The target was a DUF4920 domain-containing protein.

Target sequence: MPILNKNKRVLGALLTFASLSMSGVSHAETLHFGEALTHQPPVAVSAILASPEAYLDKTVTIEGTVVGVCSMRGCWADIASDARFQKLRLKVQDGDMVFPMHAKGRKAIATGKLYAVHLSQAQTQRYLAALAKRNGEDFDPKTVTEGMAIYQVEPVAVDILD

Starting minibinder sequence: MREKALALAREAIAAAEQTGDTVVQRRLYADDGVYAAVYWLNANGDIVYEFYFYDNDNLGGSMPDIFFLTDSKQDLLDFLEEL

Here is the predicted structure of the unmutated complex.
């Protein structure tokens, strides 16, 4: 029983990639970045953002449409939430993953760690003012006395589907 | 700033209406920073119009210096008129 490993993944991955690509199947190919792992069932982005403390510093799997990518610099992709106006950023160290421009409009599934980004007081004022303005609500920026957290994912594996 | 933001937003909206694409992004790399206007549909088909701007000293930042998300073209344009 030879399990000589299709796991020549480092070297054989190039050839395995070539054989899949060379099969001539005219599907949009899945793009893969990062670790070879099986994604767990996704958690809704809206559920994460409704209770981020429950997911903070934990590995999550999310999915959604890619609605933005950084094409020039540090590598990030924005994943649209199932809730309107929400998105969750996949933020990678520069050069670890580089998302292509054609990922926009495609569905992604990503696994990684949720972490907090602490906004300054001034950033928090702008964030809350923008939310209030969209909702037609009054907002007094003087009520903001300290910064708040927003959340992002540092991915370990990302697949760009169809 | 205001004129660049308005021009970019109008360009992105027009492209979204002409192409019917589920995501349209337009960027402007200007002397004061990076402007972006984005139209997208989420998985439920909900429309979002977005604008953001990164100042030159914040290009790698976690949050843009200016941003706005809305479901109304007119609300986006009204926001930008106030810049």
């Amino acid at each position: 029983m030879p399990i000589l490993n299709k796991n020549k993944r480092v070297l054989g991955a190039l050839l395995t990639f070539a054989s899949l690509s060379m099969s001539g199947v005219s599907h949009a190919e899945t793009l893969h970045f990062g670790e070879a792992l099986t994604h767990q069932p996704p958690v809704a982005v809206s559920a994460i953002l409704a209770s981020p403390e429950a997911y903070l510093d934990k590995t999550v799997t999310i999915e959604g449409t890619v609605v933005g990518v950084c094409s020039m610099r540090g590598c990030w992709a924005d994943i649209a939430s199932d809730a309107r106006f929400q998105k969750l950023r996949l933020k990678v160290q520069d050069g670890d993953m580089v998302f292509p421009m054609h990922a926009k409009g495609r569905k992604a599934i990503a696994t990684g760690k949720l972490y907090a980004v602490h906004l300054s007081q001034a950033q928090t004022q702008r964030y809350l003012a923008a939310l209030a303005k969209r909702n037609g609500e009054d907002f007094d920026p003087k009520t903001v006395t300290e910064g708040m957290a927003i959340y992002q994912v540092e991915p370990v594996a990302v697949d760009i589907l169809d | 700033m205001r004129e660049k933001a308005l021009a970019l937003a109008r360009e992105a909206i027009a492209a979204a209406e002409q192409t019917g694409d589920t995501v349209v992004q337009r960027r402007l790399y200007a002397d004061d920073g990076v402007y972006a206007a984005v139209y997208w549909l989420n998985a439920n088909g909900d429309i979002v119009y977005e604008f953001y701007f990164y100042d030159n000293d914040n290009l790698g930042g976690s949050m843009p210096d200016i941003f706005f998300l809305t479901d109304s073209k007119q609300d986006l344009l009204d926001f930008l008129e106030e810049l």

All structures and binding outcomes described here were predicted by computation, and none was measured.

The first candidate changed the binder's S to L at position 62 and scored far below the starting design, which remained the reference, meaning the best design so far. This loop serine had rested against target V117, with its backbone hydrogen-bonded to target Q152. The leucine variant could not be placed reliably, perhaps because the larger side chain crowded the loop.

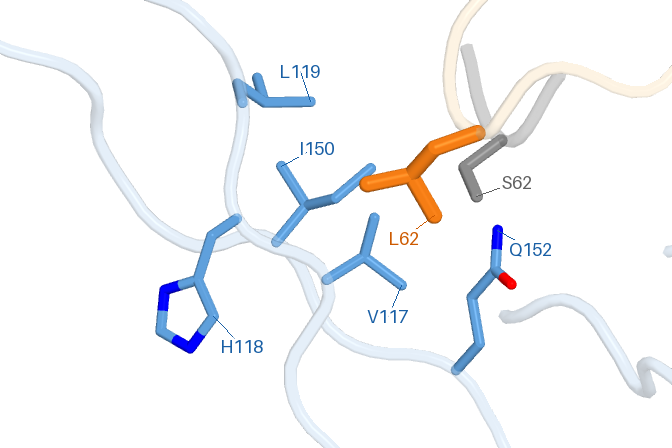
S to L at position 62, overlaid on the reference pose, with the old side chain gray, the new one orange and target residues including V117, L119 and Q152 blue. In every panel, a dashed line is a polar contact in that particular model; the discussion ignores those that don't recur across predictions.

Combining I to K at position 47 with L to I at position 69 also scored far below the reference. On separate binder strands, I47 had made a backbone hydrogen bond to target R84 and L69 had leaned on target F85. No dependable complex emerged, and neither substitution could be blamed alone.

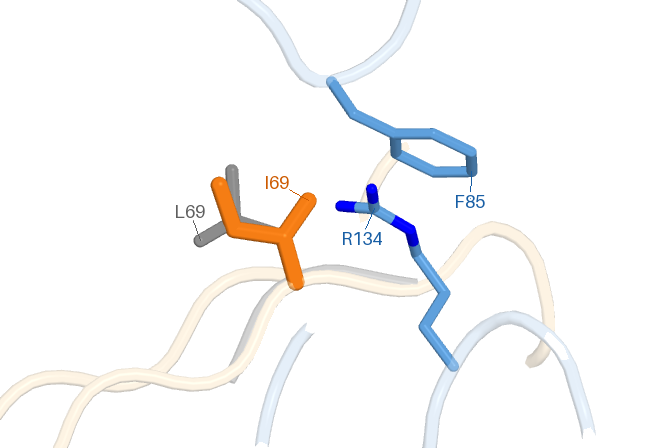
L to I at position 69, overlaid on the reference pose near target F85 and R134.

With N to Y at position 44, the candidate scored far below the reference. The loop asparagine had hydrogen-bonded to the backbone of target D82. Tyrosine was probably too long to reproduce that bond, although its placement was uncertain.

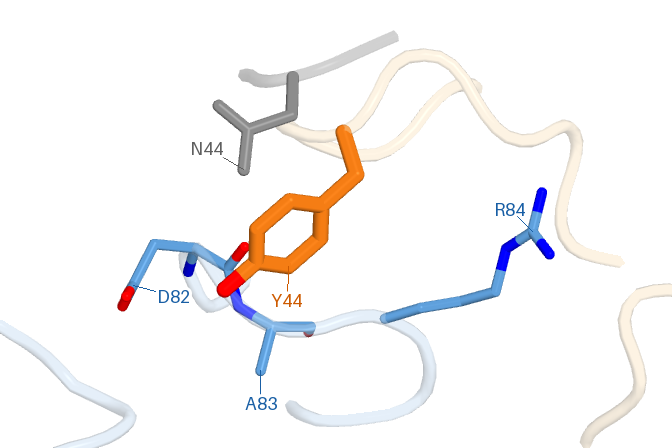
N to Y at position 44, overlaid on the reference pose beside target D82, A83 and R84.

A candidate pairing N to K at position 42 with D to E at position 65 scored far below the reference. Both were strand positions: binder N42 had grazed target residues A80 through R84, while binder D65 had bonded through its backbone to target R126. Lysine near target R84 may have been repelled, but the pose was unresolved and the effects inseparable.

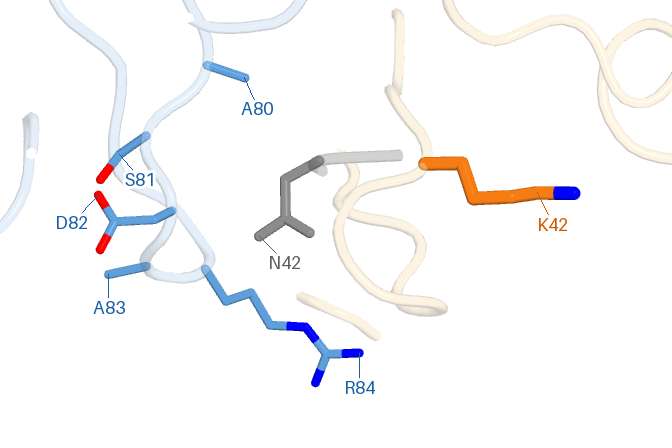
N to K at position 42, overlaid on the reference pose along target A80 through R84.

Together, G to W at position 61 and D to Y at position 71 scored far below the reference. In the binder's loops, G61 had lightly touched target R89, and D71 had formed a salt bridge with target R84 while contacting target F85. Lost glycine flexibility, added bulk or the missing charge could each explain why no clear binding mode was predicted.

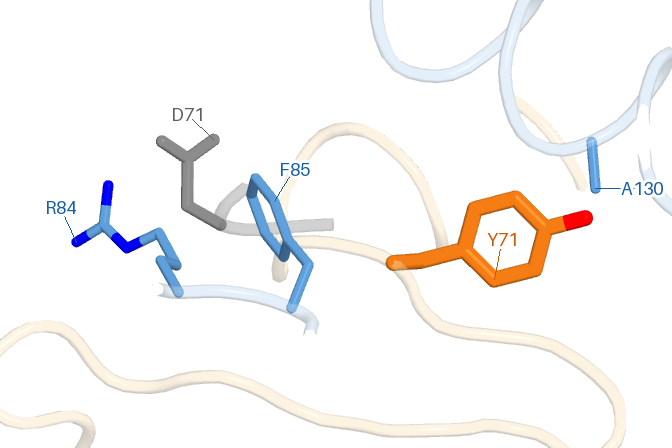
D to Y at position 71, overlaid on the reference pose near target R84, F85 and A130.

The next candidate carried T to N at position 22 and S to Y at position 62, and it scored far below the reference. Binder T22, in a loop, had only skimmed target G105. The variant had no trustworthy pose, consistent again with limited room beside target V117 at binder position 62, though the other substitution may have contributed.

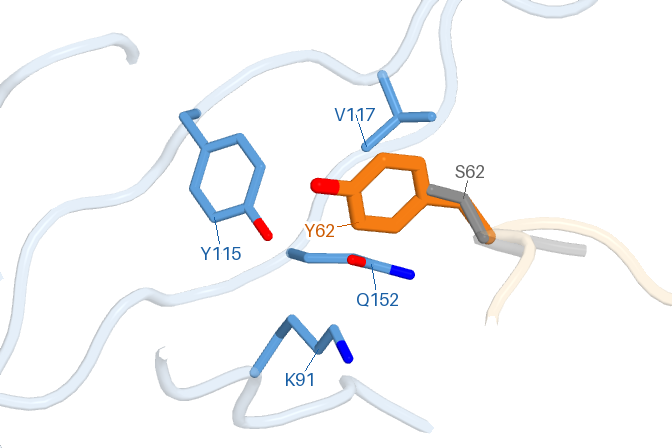
S to Y at position 62, overlaid on the reference pose among target K91, Y115, V117 and Q152.

Changing Q to M at position 25 and D to A at position 65 gave a candidate that scored far below the reference. On the binder's first strand, Q25 had lain against target K104 and hydrogen-bonded to it, a role methionine fills poorly. Alanine could in principle have kept the backbone bond to target R126, but the predicted complex was too uncertain to tell.

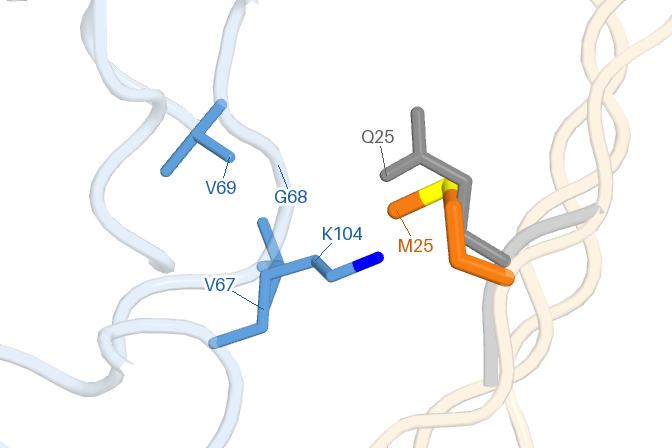
Q to M at position 25, overlaid on the reference pose near target V67, V69 and K104.

On its own, E to R at position 82 scored far below the reference. The glutamate, on the binder's second helix, had formed a salt bridge with target K133. Reversing the charge presumably turned attraction into repulsion, and the binder no longer docked convincingly.

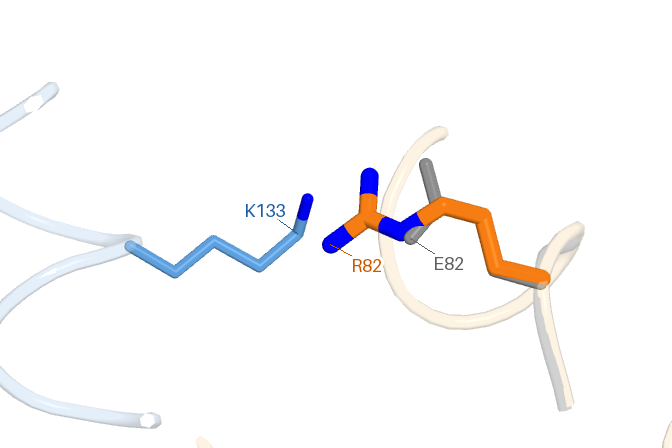
E to R at position 82, overlaid on the reference pose beside target K133.

The candidate with F to M at position 67 scored far below the reference. From the binder's fourth strand, the ring had packed against Y127 and A130 on a target helix. Methionine yielded no reliable pose, suggesting that this surface favored a broad, rigid ring over a flexible hydrophobic chain.

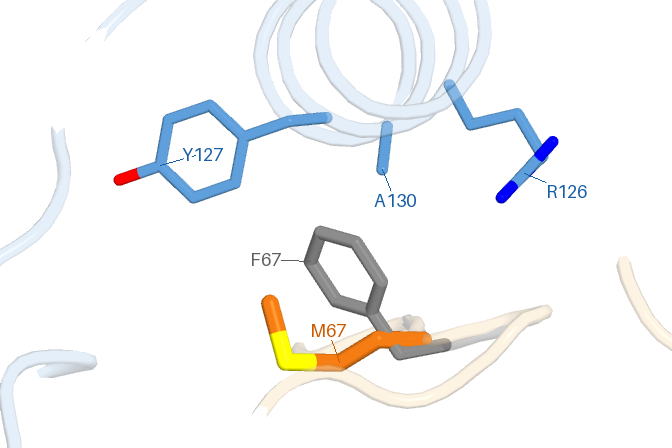
F to M at position 67, overlaid on the reference pose against target R126, Y127 and A130.

After a substitution of F to V at position 79, the design scored far below the reference. This phenylalanine on the binder's second helix had pressed against target K133. Valine was probably too short to reach the lysine, though the resulting arrangement was doubtful.

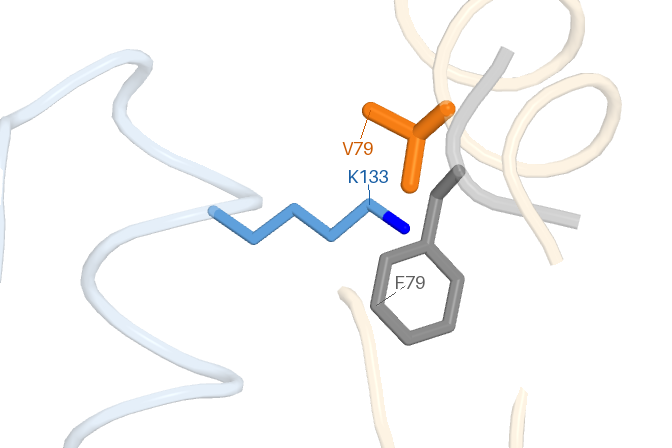
F to V at position 79, shown with target K133.

Changing Y to E at position 52 scored far above the reference, and this candidate took its place. The tyrosine, on the binder's third strand, had made only glancing contact with target W76. Glutamate formed salt bridges with target K87 and R89, which apparently outweighed the like charge of nearby target D78. The adjoining binder loop also engaged further: L59 met target M72, and the backbones of G60 and S62 hydrogen-bonded to target K91 and R89, respectively.

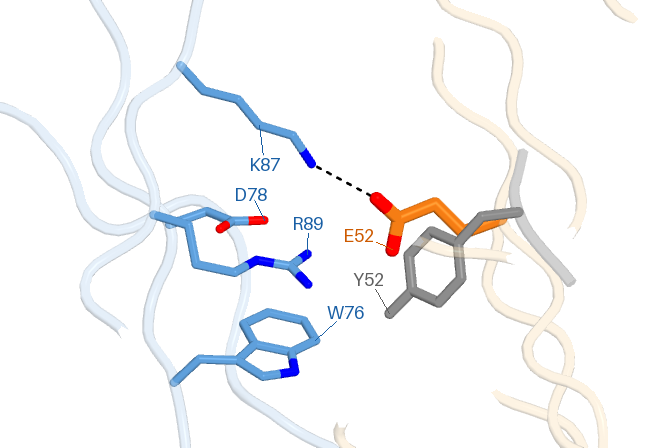
Y to E at position 52, shown with target W76, D78, K87 and R89.

Built on that design, a candidate with Y to F at position 29 and A to Y at position 36 scored above the reference, and both substitutions were carried forward. Either ring at binder position 29 lay against target S71. On the binder's second strand, A36 had lacked any consistent contact, whereas Y36 packed against target S71 and W76 and hydrogen-bonded to that serine's side chain and backbone. This made Y36 a plausible contributor, but it was not tested alone.

Elsewhere, binder Q25 took over from binder R27 in bonding to the backbone of target V69. Binder I47 lost its backbone bond to target R84, and binder E50 came close to the like-charged target D78.

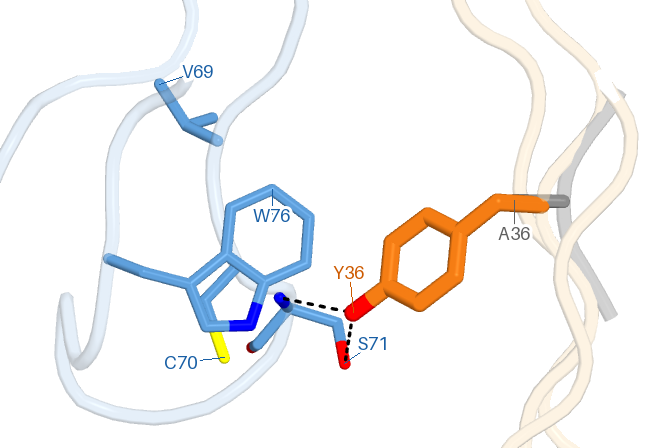
A to Y at position 36, shown with target V69, C70, S71 and W76.

Adding V to F at position 38 produced a candidate that scored above the reference and replaced it. The valine, on the second strand, had scarcely reached target V67. Phenylalanine settled over target G68, where the absence of a side chain likely left room for a ring. Binder W40 also gained contact with target K87. The improvement came despite losing binder Q25's hydrogen bond to target K104, binder R27's contact with target M101 and binder D46's salt bridge with target R84.

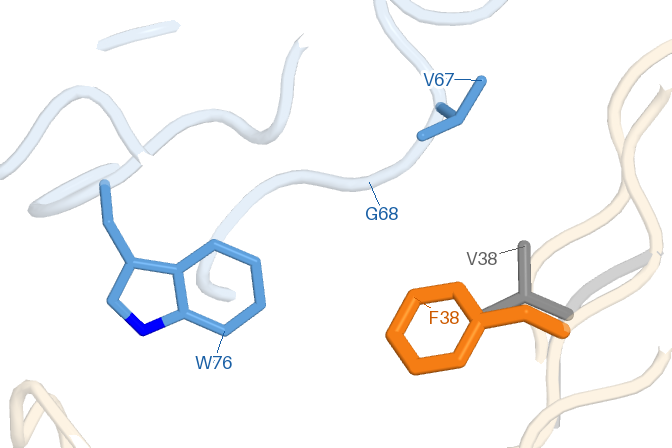
V to F at position 38, shown with target V67, G68 and W76.

A substitution of W to E at position 40 scored far below the reference and was not kept. This second-strand tryptophan had covered target V67, A80 and K87. Although glutamate might have paired with the lysine, no credible pose resulted, probably because a small charged group could not replace the broad nonpolar surface.

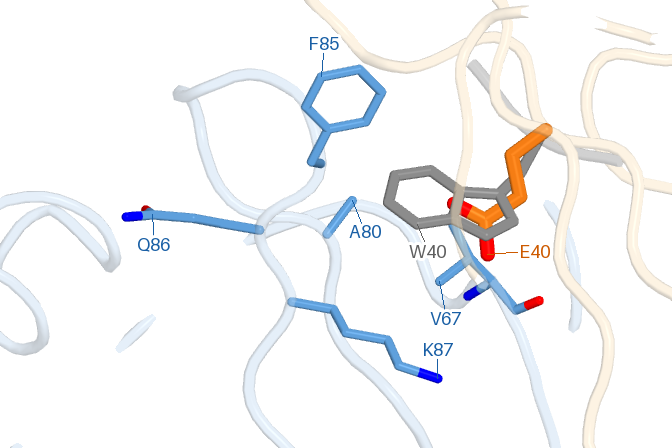
W to E at position 40, overlaid on the reference pose near target V67, A80 and K87.

With D to N at position 71, the candidate scored far below the reference, which stayed unchanged. Asparagine kept the loop's contact with target F85 but lost the salt bridge to target R84, and renewed packing of binder L69 against target F85 did not compensate. Since aspartate and asparagine are so similar in shape, charge was the likely deciding factor.

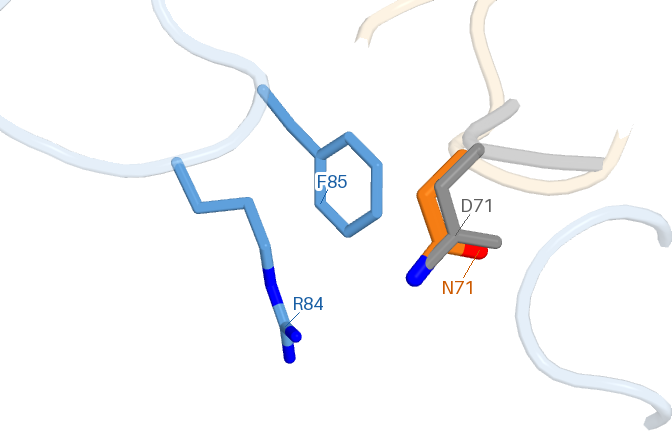
D to N at position 71, shown with target R84 and F85.

The best design overall combined Y to F at position 29, A to Y at position 36, V to F at position 38 and Y to E at position 52. It scored far above the start, and its interface was predicted with confidence.

Final sequence: MREKALALAREAIAAAEQTGDTVVQRRLFADDGVYYAFYWLNANGDIVYEFEFYDNDNLGGSMPDIFFLTDSKQDLLDFLEEL

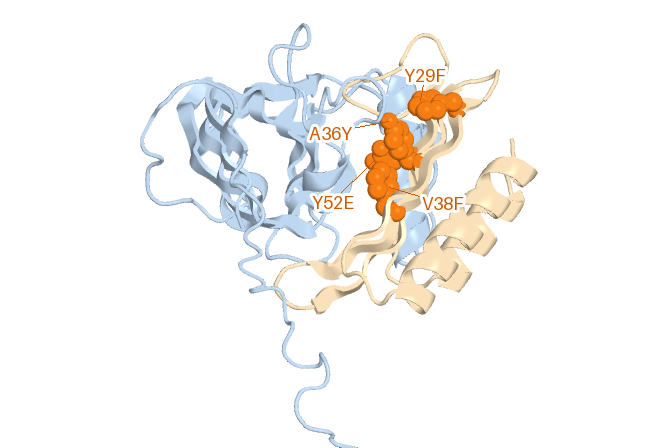
The whole final complex, with the target pale blue, the binder pale orange and the side chains that differ from the start as orange spheres.

The predictions favored a binder that met the target's basic residues with acidic ones: E52 against target K87 and R89, D71 against target R84, and E82 against target K133. They also favored aromatic side chains on the binder, with F38 over target G68, W40 across target V67 and A80, F67 against target Y127 and A130, and F79 along target K133. Binder F29 and Y36, around target S71, were supported only as a pair. Every improving candidate included a substitution where the old side chain had made little or no contact.

In the binder's loops, the predictions favored keeping the compact polar residues N44, by target D82, and S62, by target V117 and Q152. They disfavored adding bulk at those positions, removing the charge at binder position 71 or reversing it at 82, and trading the rings at binder positions 40, 67 and 79 for smaller or more flexible side chains.